# Nanobody variants against an OmpR family regulator

The target was a DNA-binding response regulator of the OmpR family, from Actinomycetes. Its site combined helical surface with a loop, and mixed hydrophobic side chains with polar and charged ones.

Target sequence: MTQNDAPRTAVVIEDDADIRFLLEATLAQAGFAVHSAGTGVEGVELVRVNQPLVTTLDISLPDIDGFEVARRLRTFSSTYLVMLTGRAEEIDTLLGLDAGADDYVTKPFRPRELRARIEAMLRRPRTLATPASTSPALAASSSSAPEAGQSPPSPVQAPNRVLTHRGLRLDVDARTVELDGSPIRLTRSEFDLLAALLASPNRVVSKNELVRRLWGEDYSTGVEVADADRRTVEVHLANLRRKLGEDASSPRFIETVRGVGYRLTPAR

Starting nanobody: EVQLVESGGGLVQPGRSLTLSCAASGFTIDDLIVGWYRQAPGKQRELVAAILFSSIKYADSVKGRFTISRDNAKNSIYLQMNSLRPEDTALYYCAAYWSASDEPYWGQGTQVTVSS

Folding the sequences together gives this model.
């Protein structure tokens, strides 16, 4: 029995007691051990101490704003960060600040929808944001544990591969991105959106399809995509384009097709 | 039409019990935060008890005396109030959070008065 079955930890940073209870209950139902704070400063400390897998963060806090909290968290944590905002136009402000969140959710939202997003995130392949691949220096040879489980991998259609476009190089397995040979740091959501576009050359990918790519096929309420979900995709794409150095008037990699979606620019 | 309808309030003596009921119609309560709030004259509305999924929260002043429950088949929420005190006198509201907002849907309220 491995100790990897220890409870998953979540942190909730929210000053409104009723919304805080809703978030706590939703995360507990999803199997998390939840810690919550009513202020940003306390929230940052909870994330430091507990190293949660998921953090929810309200933008409006009594002491420091949620953008500053997110910035502080990203100096030391790769938690899956969901920011909650009460205003859709705040999403444009988030684009200009590059707060480093993985998801942005406009209030109001339903508990079931939040849970579905979190569960979808948990099913995505993970790349450790820290290089914790340094196996502890357990030079103590484990008595050679015989490998018992080489069940074959389930190749799901596409083998893992490198996708390229006009100087971008994205390695699906390593979850790395380079632009002109230089590495670029993307959030999990930005990476997934870029991968989806790179895997769909020569066609327009709708916002609805991009929403499904972020939450996977398991977002089963999801033949109908909510307006808030599309806005979240717009935020991630704008942050992605800024990190790629895109000029909106002359894009190098990604074009907006007004009223339809997004596509890669021509390969040449 | 969406409605929350409270019932069961009344005048009771200290130390006695009451059960409040709230019937919801026009929507299902299964995945909503629902609960009971109260407002005494001249005071702000305050949480008494709330339930979402299997998580329950009580105000400190009612822990051990009040029990919230829900019956999803009847689309109803209940508040069992034991060992009532005069300070429990208030207008009790059923509330449902349609979404994660600060604008819950409220019922009309039912008066509970605890006095000799």
């Amino acid at each position: 029995m491995t100790q990897n079955d220890a409870p998953r930890t979540a942190v909730v940073i929210e000053d409104d007691a009723d919304i805080r209870f809703l978030l706590e209950a939703t995360l507990a139902q999803a199997g998390f051990a939840v810690h919550s704070a009513g202020t940003g400063v306390e929230g940052v400390e909870l994330v430091r101490v507990n190293q949660p897998l998921v953090t929810t963060l309200d933008i409006s806090l009594p002491d420091i704003d949620g953008f500053e909290v997110a910035r502080r968290l990203r100096t030391f944590s790769s938690t899956y960060l969901v920011m909650l905002t009460g205003r859709a136009e705040e999403i444009d402000t988030l684009l200009g600040l590059d707060a480093g969140a993985d998801d942005y959710v406009t209030k109001p939202f339903r508990p079931r929808e939040l849970r579905a997003r979190i569960e979808a995130m948990l099913r995505r392949p993970r790349t450790l944001a820290t290089p914790a691949s340094t196996s502890p220096a357990l030079a103590a040879s484990s008595s050679s544990a015989p490998e018992a489980g080489q069940s074959p991998p389930s190749p799901v259609q596409a083998p893992n591969r490198v996708l390229t476009h006009r100087g971008l190089r994205l390695d699906v397995d390593a979850r790395t991105v380079e632009l002109d040979g230089s590495p670029i740091r993307l959030t999990r959501s930005e990476f997934d959106l870029l991968a989806a576009l790179l895997a769909s050359p020569n066609r327009v990918v709708s916002k609805n399809e991009l929403v499904r790519r972020l939450w996977g096929e398991d977002y089963s309420t999801g033949v109908e995509v909510a307006d808030a979900d599309r806005r979240t995709v717009e935020v991630h794409l704008a942050n992605l384009r800024r990190k790629l150095g895109e000029d909106a008037s002359s894009p190098r990699f990604i074009e907006t097709v007004r009223g339809v979606g997004y596509r890669l620019t021509p390969a040449r | 039409e969406v409605q929350l309808v409270e019932s069961g309030g009344g005048l009771v003596q200290p130390g006695r019990s009451l059960t409040l009921s709230c019937a919801a119609s026009g929507f299902t309560i299964d995945d909503l935060i629902v609960g009971w709030y109260r407002q005494a004259p001249g005071k702000q509305r305050e949480l008494v008890a709330a339930i979402l999924f299997s998580s329950i929260k009580y105000a400190d002043s009612v822990k051990g005396r009040f029990t919230i429950s829900r019956d999803n088949a009847k689309n109803s929420i209940y508040l069992q109030m034991n060992s009532l005190r005069p300070e429990d006198t208030a207008l009790y509201y059923c509330a449902a959070y349609w979404s994660a907002s600060d604008e819950p849907y409220w019922g009309q309220g039912t008066q509970v008065t605890v006095s000799s």

Numbering is sequential along each chain, not by an antibody scheme. Every structure and effect described here came from computed models of the interface, not from measurement.

## 1. S55→L and S99→I

Replacing the binder's S55 in CDR2 with leucine and S99 in CDR3 with isoleucine reduced predicted binding. Both added hydrophobic bulk, but neither this variant nor the start had a reliable pose, so contacts could not explain the loss. The start remained the running best.

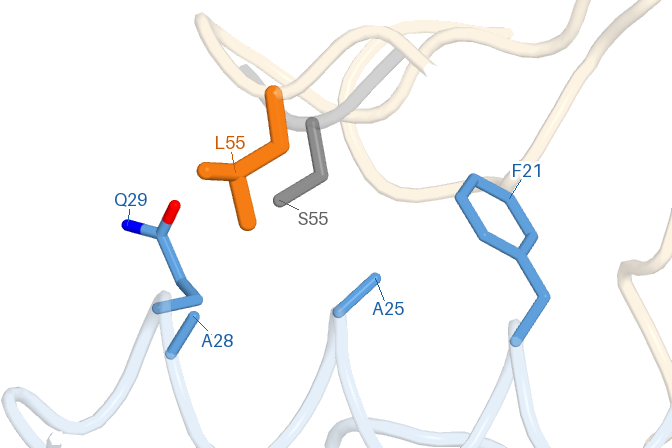
S55→L near target F21, A25, A28 and Q29, with the old side chain gray, the new one orange and target residues blue. Here and below, any dashes link polar atoms that lie close in one sampled model; the description keeps to bonds found in a majority of the models.

## 2. S55→G and I56→L

The CDR2 pair S55→G and I56→L was predicted to bind more weakly and was dropped. Glycine frees the backbone and leucine shifts a side-chain branch, but the pose stayed uncertain and their effects could not be separated.

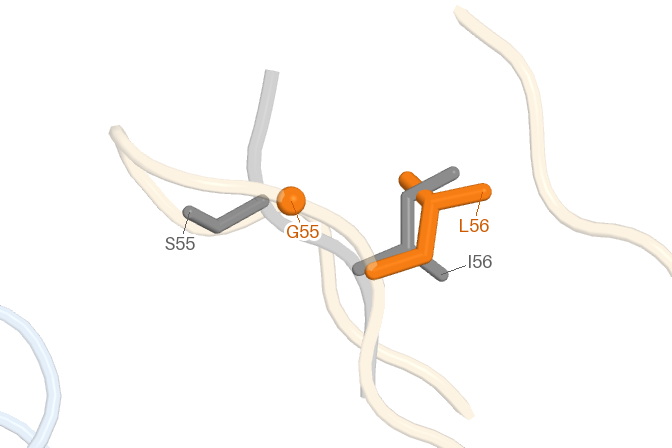
S55→G and I56→L, with the old binder laid onto the new pose and no target residue close enough to draw.

## 3. S55→K

S55→K lowered predicted binding relative to the start and was not kept. It added a long, positively charged side chain, but the model was too uncertain to assign it a partner.

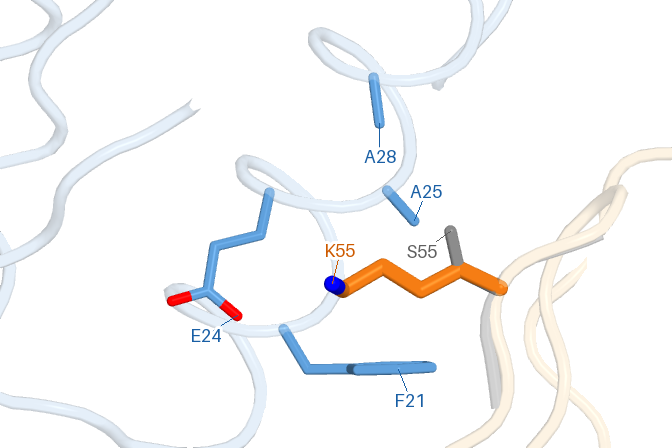
S55→K beside target F21, E24, A25 and A28.

## 4. S55→F

With S55→F, the nanobody was predicted to bind more weakly, so serine stayed. An aromatic ring in place of the small hydroxyl group left the binding pose unresolved.

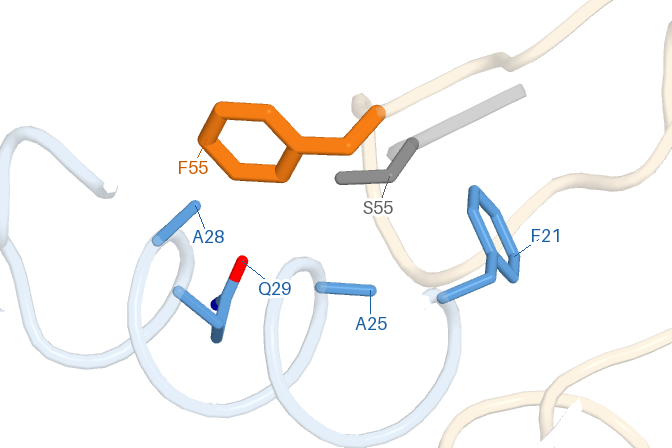
S55→F beside target F21, A25, A28 and Q29.

## 5. A100→V

A100→V in CDR3 reduced predicted binding, leaving the start as the running best. Valine needs more room than alanine, though without a dependable pose crowding was only a guess.

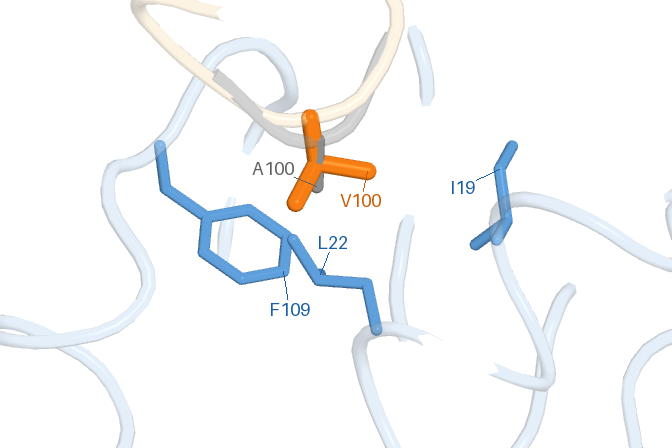
A100→V with target I19, L22 and F109.

## 6. F53→Y

F53→Y in CDR2 improved predicted binding and became the running best. The previously uncertain complex now had a defined pose, in which binder Y53 rested against target Q29 and P111 and hydrogen-bonded to R115. Tyrosine adds only a hydroxyl to phenylalanine, so that bond plausibly helped anchor the loop.

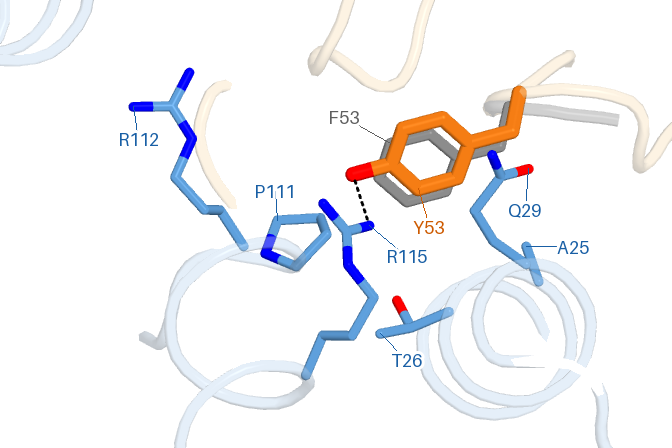
F53→Y with target A25, T26, Q29, P111, R112 and R115, the old binder laid onto the new pose.

## 7. S55→K

On the Y53 background, S55→K was predicted to bind more weakly and was set aside. Serine had touched target F21 and A25, and lysine kept both while reaching E24. The wider contact brought no benefit, perhaps because confining a flexible side chain carries a cost.

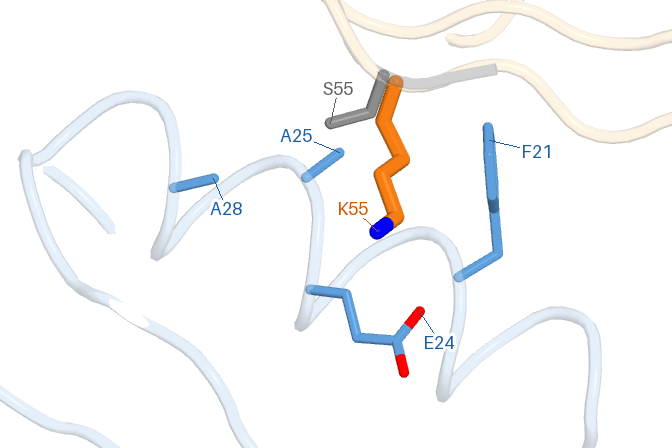
S55→K with target F21, E24, A25 and A28.

## 8. S55→R

S55→R reduced predicted binding, and the running best stood. Arginine retained serine's contacts with target F21 and A25 and formed a salt bridge with E24. That pairing may not have repaid the cost of ordering the side chain and stripping water from the charges.

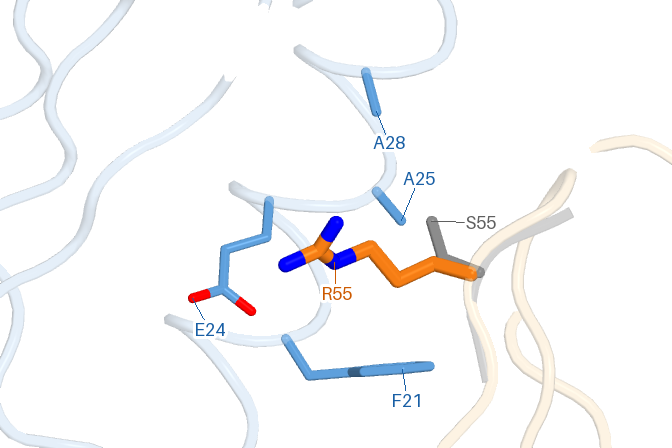
S55→R with target F21, E24, A25 and A28.

## 9. L52→S

After L52→S in CDR2, predicted binding was greatly reduced. Leucine had nestled against target F21, L22, A25 and P111, whereas the serine variant could not be placed reliably. A small polar side chain probably could not cover this hydrophobic patch, and L52 was retained.

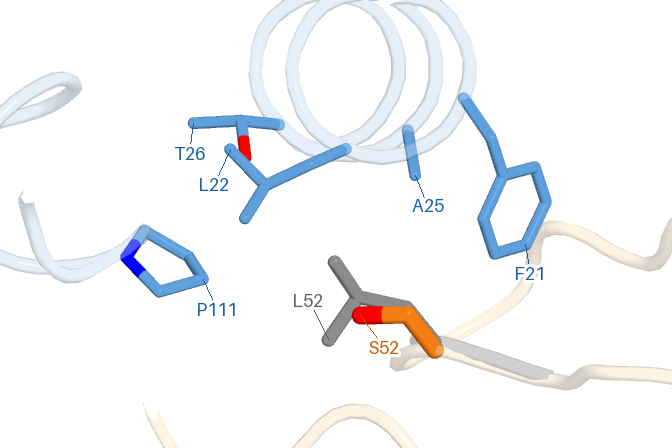
L52→S with target F21, L22, A25, T26 and P111, the variant laid onto the earlier design's pose.

## 10. Y53→H

The Y53→H variant was predicted to bind far more weakly and was discarded. Tyrosine had contacted target Q29 and P111 and hydrogen-bonded to R115; with histidine, no dependable pose remained. Together with the earlier phenylalanine, this suggested that the position needed both a ring and a far-reaching polar group.

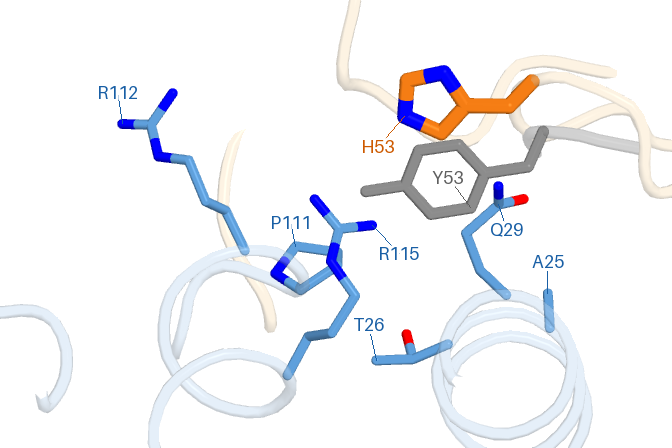
Y53→H with target A25, T26, Q29, P111, R112 and R115.

## 11. I56→P and S101→E

Together, I56→P in CDR2 and S101→E in CDR3 improved predicted binding, and both were carried forward. Binder S101 had lain against target P108, while glutamate met I19 and K107, forming a salt bridge with the latter. Binder position 56 only grazed target F21 before and after, and neighbouring S55 lost its F21 contact. The charge pair may have helped, as may a stiffer CDR2, but this step did not separate them.

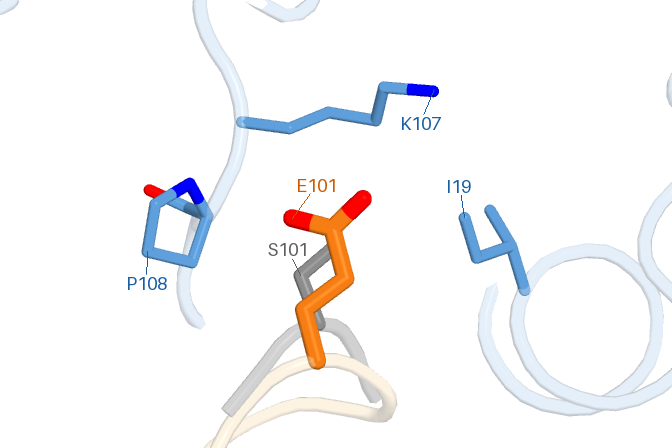
S101→E with target I19, K107 and P108.

## 12. D31→N and L52→F

Combining D31→N in CDR1 with L52→F sharply reduced predicted binding, and neither was kept. Binder D31 had touched target R112 and formed a salt bridge with R115, while L52 had covered target F21, L22, A25 and P111. The variant's pose was uncertain. Losing the negative charge, crowding the patch with a ring, or both could have been responsible.

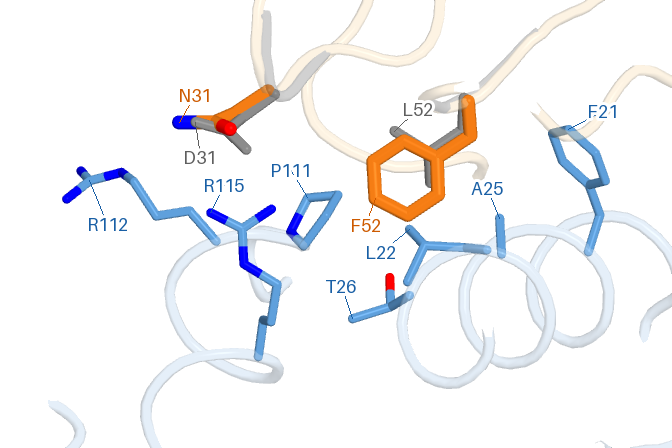
L52→F and D31→N with target F21, L22, A25, T26, P111, R112 and R115, the variant laid onto the earlier design's pose.

## 13. S55→D

With S55→D, the design was predicted to bind much more weakly, so serine remained. It had sat against target A25, whereas aspartate left the complex without a trustworthy arrangement. Repulsion from target E24 was a plausible cause, since lysine and arginine had both reached that residue from here.

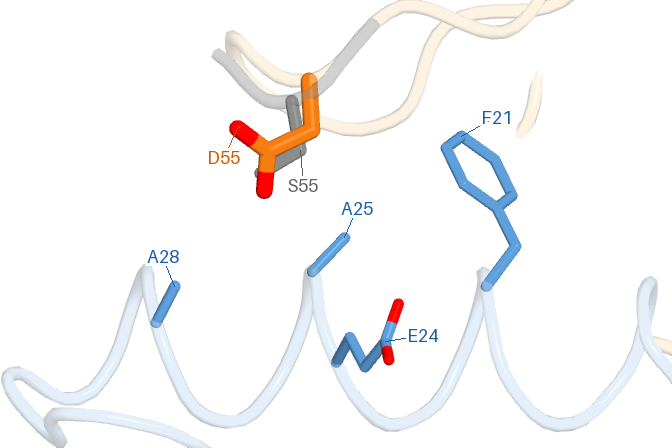
S55→D near target F21, E24, A25 and A28.

## 14. P56→W

P56→W weakened predicted binding, and proline was kept. Despite its size, tryptophan only brushed target F21, just as proline had. The contacts did not explain the loss, which may have involved the shape of the loop.

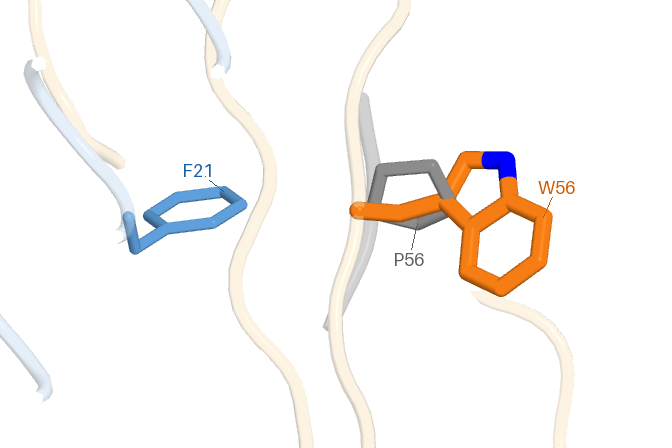
P56→W near target F21.

## 15. S55→K

On the running best carrying P56 and E101, S55→K left predicted binding essentially unchanged and was not adopted. Where serine had touched only target A25, lysine also met F21 and formed a salt bridge with E24, and binder Y53 gained contact with A25. Lysine was better tolerated on this background, but the added contacts gave no net advantage.

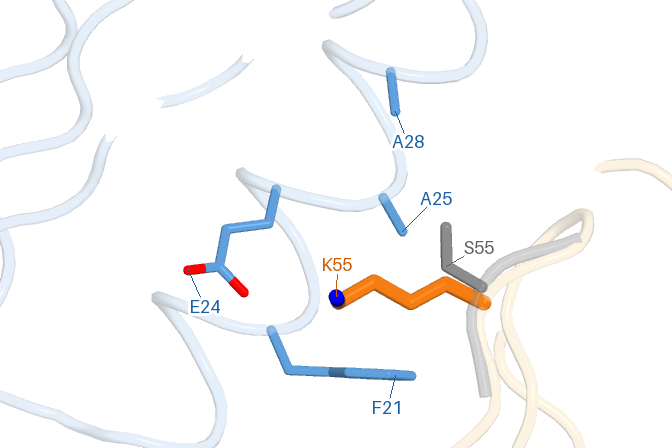
S55→K near target F21, E24, A25 and A28.

## 16. E101→G

E101→G reduced predicted binding, so glutamate stayed. Its contacts with target I19 and K107, including the salt bridge, disappeared, and glycine made no lasting contact of its own. This supported a contribution from the glutamate side chain, although glycine may also have loosened CDR3.

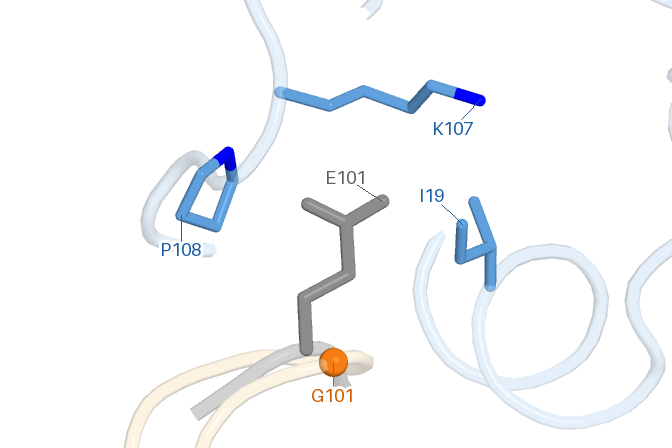
E101→G with target I19, K107 and P108.

## 17. Y97→K

The CDR3 replacement Y97→K gave a design predicted to bind more tightly, which became the running best. Neither tyrosine nor lysine touched the target consistently, so contacts did not account for the gain. An indirect effect on loop conformation or overall charge was possible.

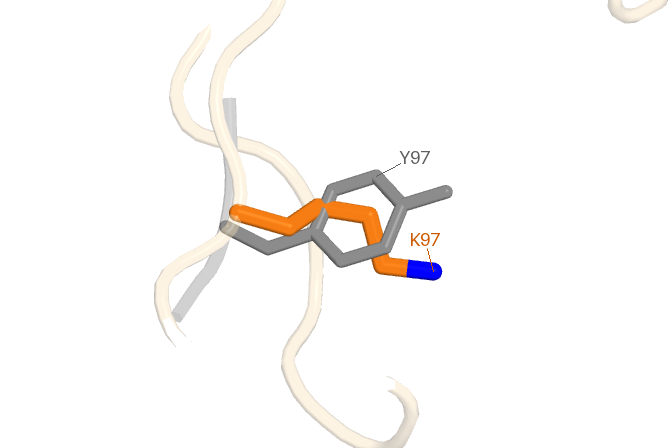
Y97→K, with no target residue close enough to draw.

## The best design and what the target favored

The best design overall carried F53→Y, I56→P, Y97→K and S101→E. It had a confidently modelled interface and was predicted to bind far more tightly than the start.

Final sequence: EVQLVESGGGLVQPGRSLTLSCAASGFTIDDLIVGWYRQAPGKQRELVAAILYSSPKYADSVKGRFTISRDNAKNSIYLQMNSLRPEDTALYYCAAKWSAEDEPYWGQGTQVTVSS

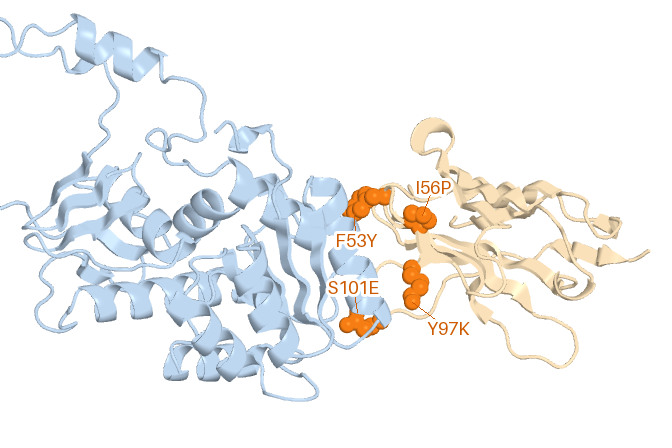
The whole final complex, with the target pale blue, the binder pale orange and side chains that differ from the start as orange spheres.

In this model, CDR2 supplied the hydrophobic centre, with binder L52 against target F21, L22, A25 and P111. Binder Y53 lay against target T26, Q29, P111 and R115 and hydrogen-bonded to R115. From CDR1, D31 formed a salt bridge with the same arginine and touched target R112.

Binder K57 formed a salt bridge with target D18 and leaned on F21, and binder W98 rested on target R110; neither binder position was varied. Binder S55 touched target A25, and binder A100 fitted against target D18, I19 and L22. Binder E101 contacted target I19 and P108, but its earlier salt bridge with K107 was absent, making that pairing a less certain explanation of its value.

The predictions favored a medium-sized aliphatic side chain at binder position 52, a hydroxyl-bearing aromatic at 53 and glutamate at 101. They also favored lysine over tyrosine at 97 and proline over tryptophan at 56, despite little or no direct contact. Support for an acid at 31 and alanine at 100 was weaker, since the first was changed only alongside L52 and the second only while the pose was uncertain.

The predictions argued most strongly against serine at 52, histidine at 53, aspartate at 55 and the pairing of N31 with F52. At 55 they favored keeping the small, neutral serine: no replacement improved predicted binding, even when it added a salt bridge to target E24.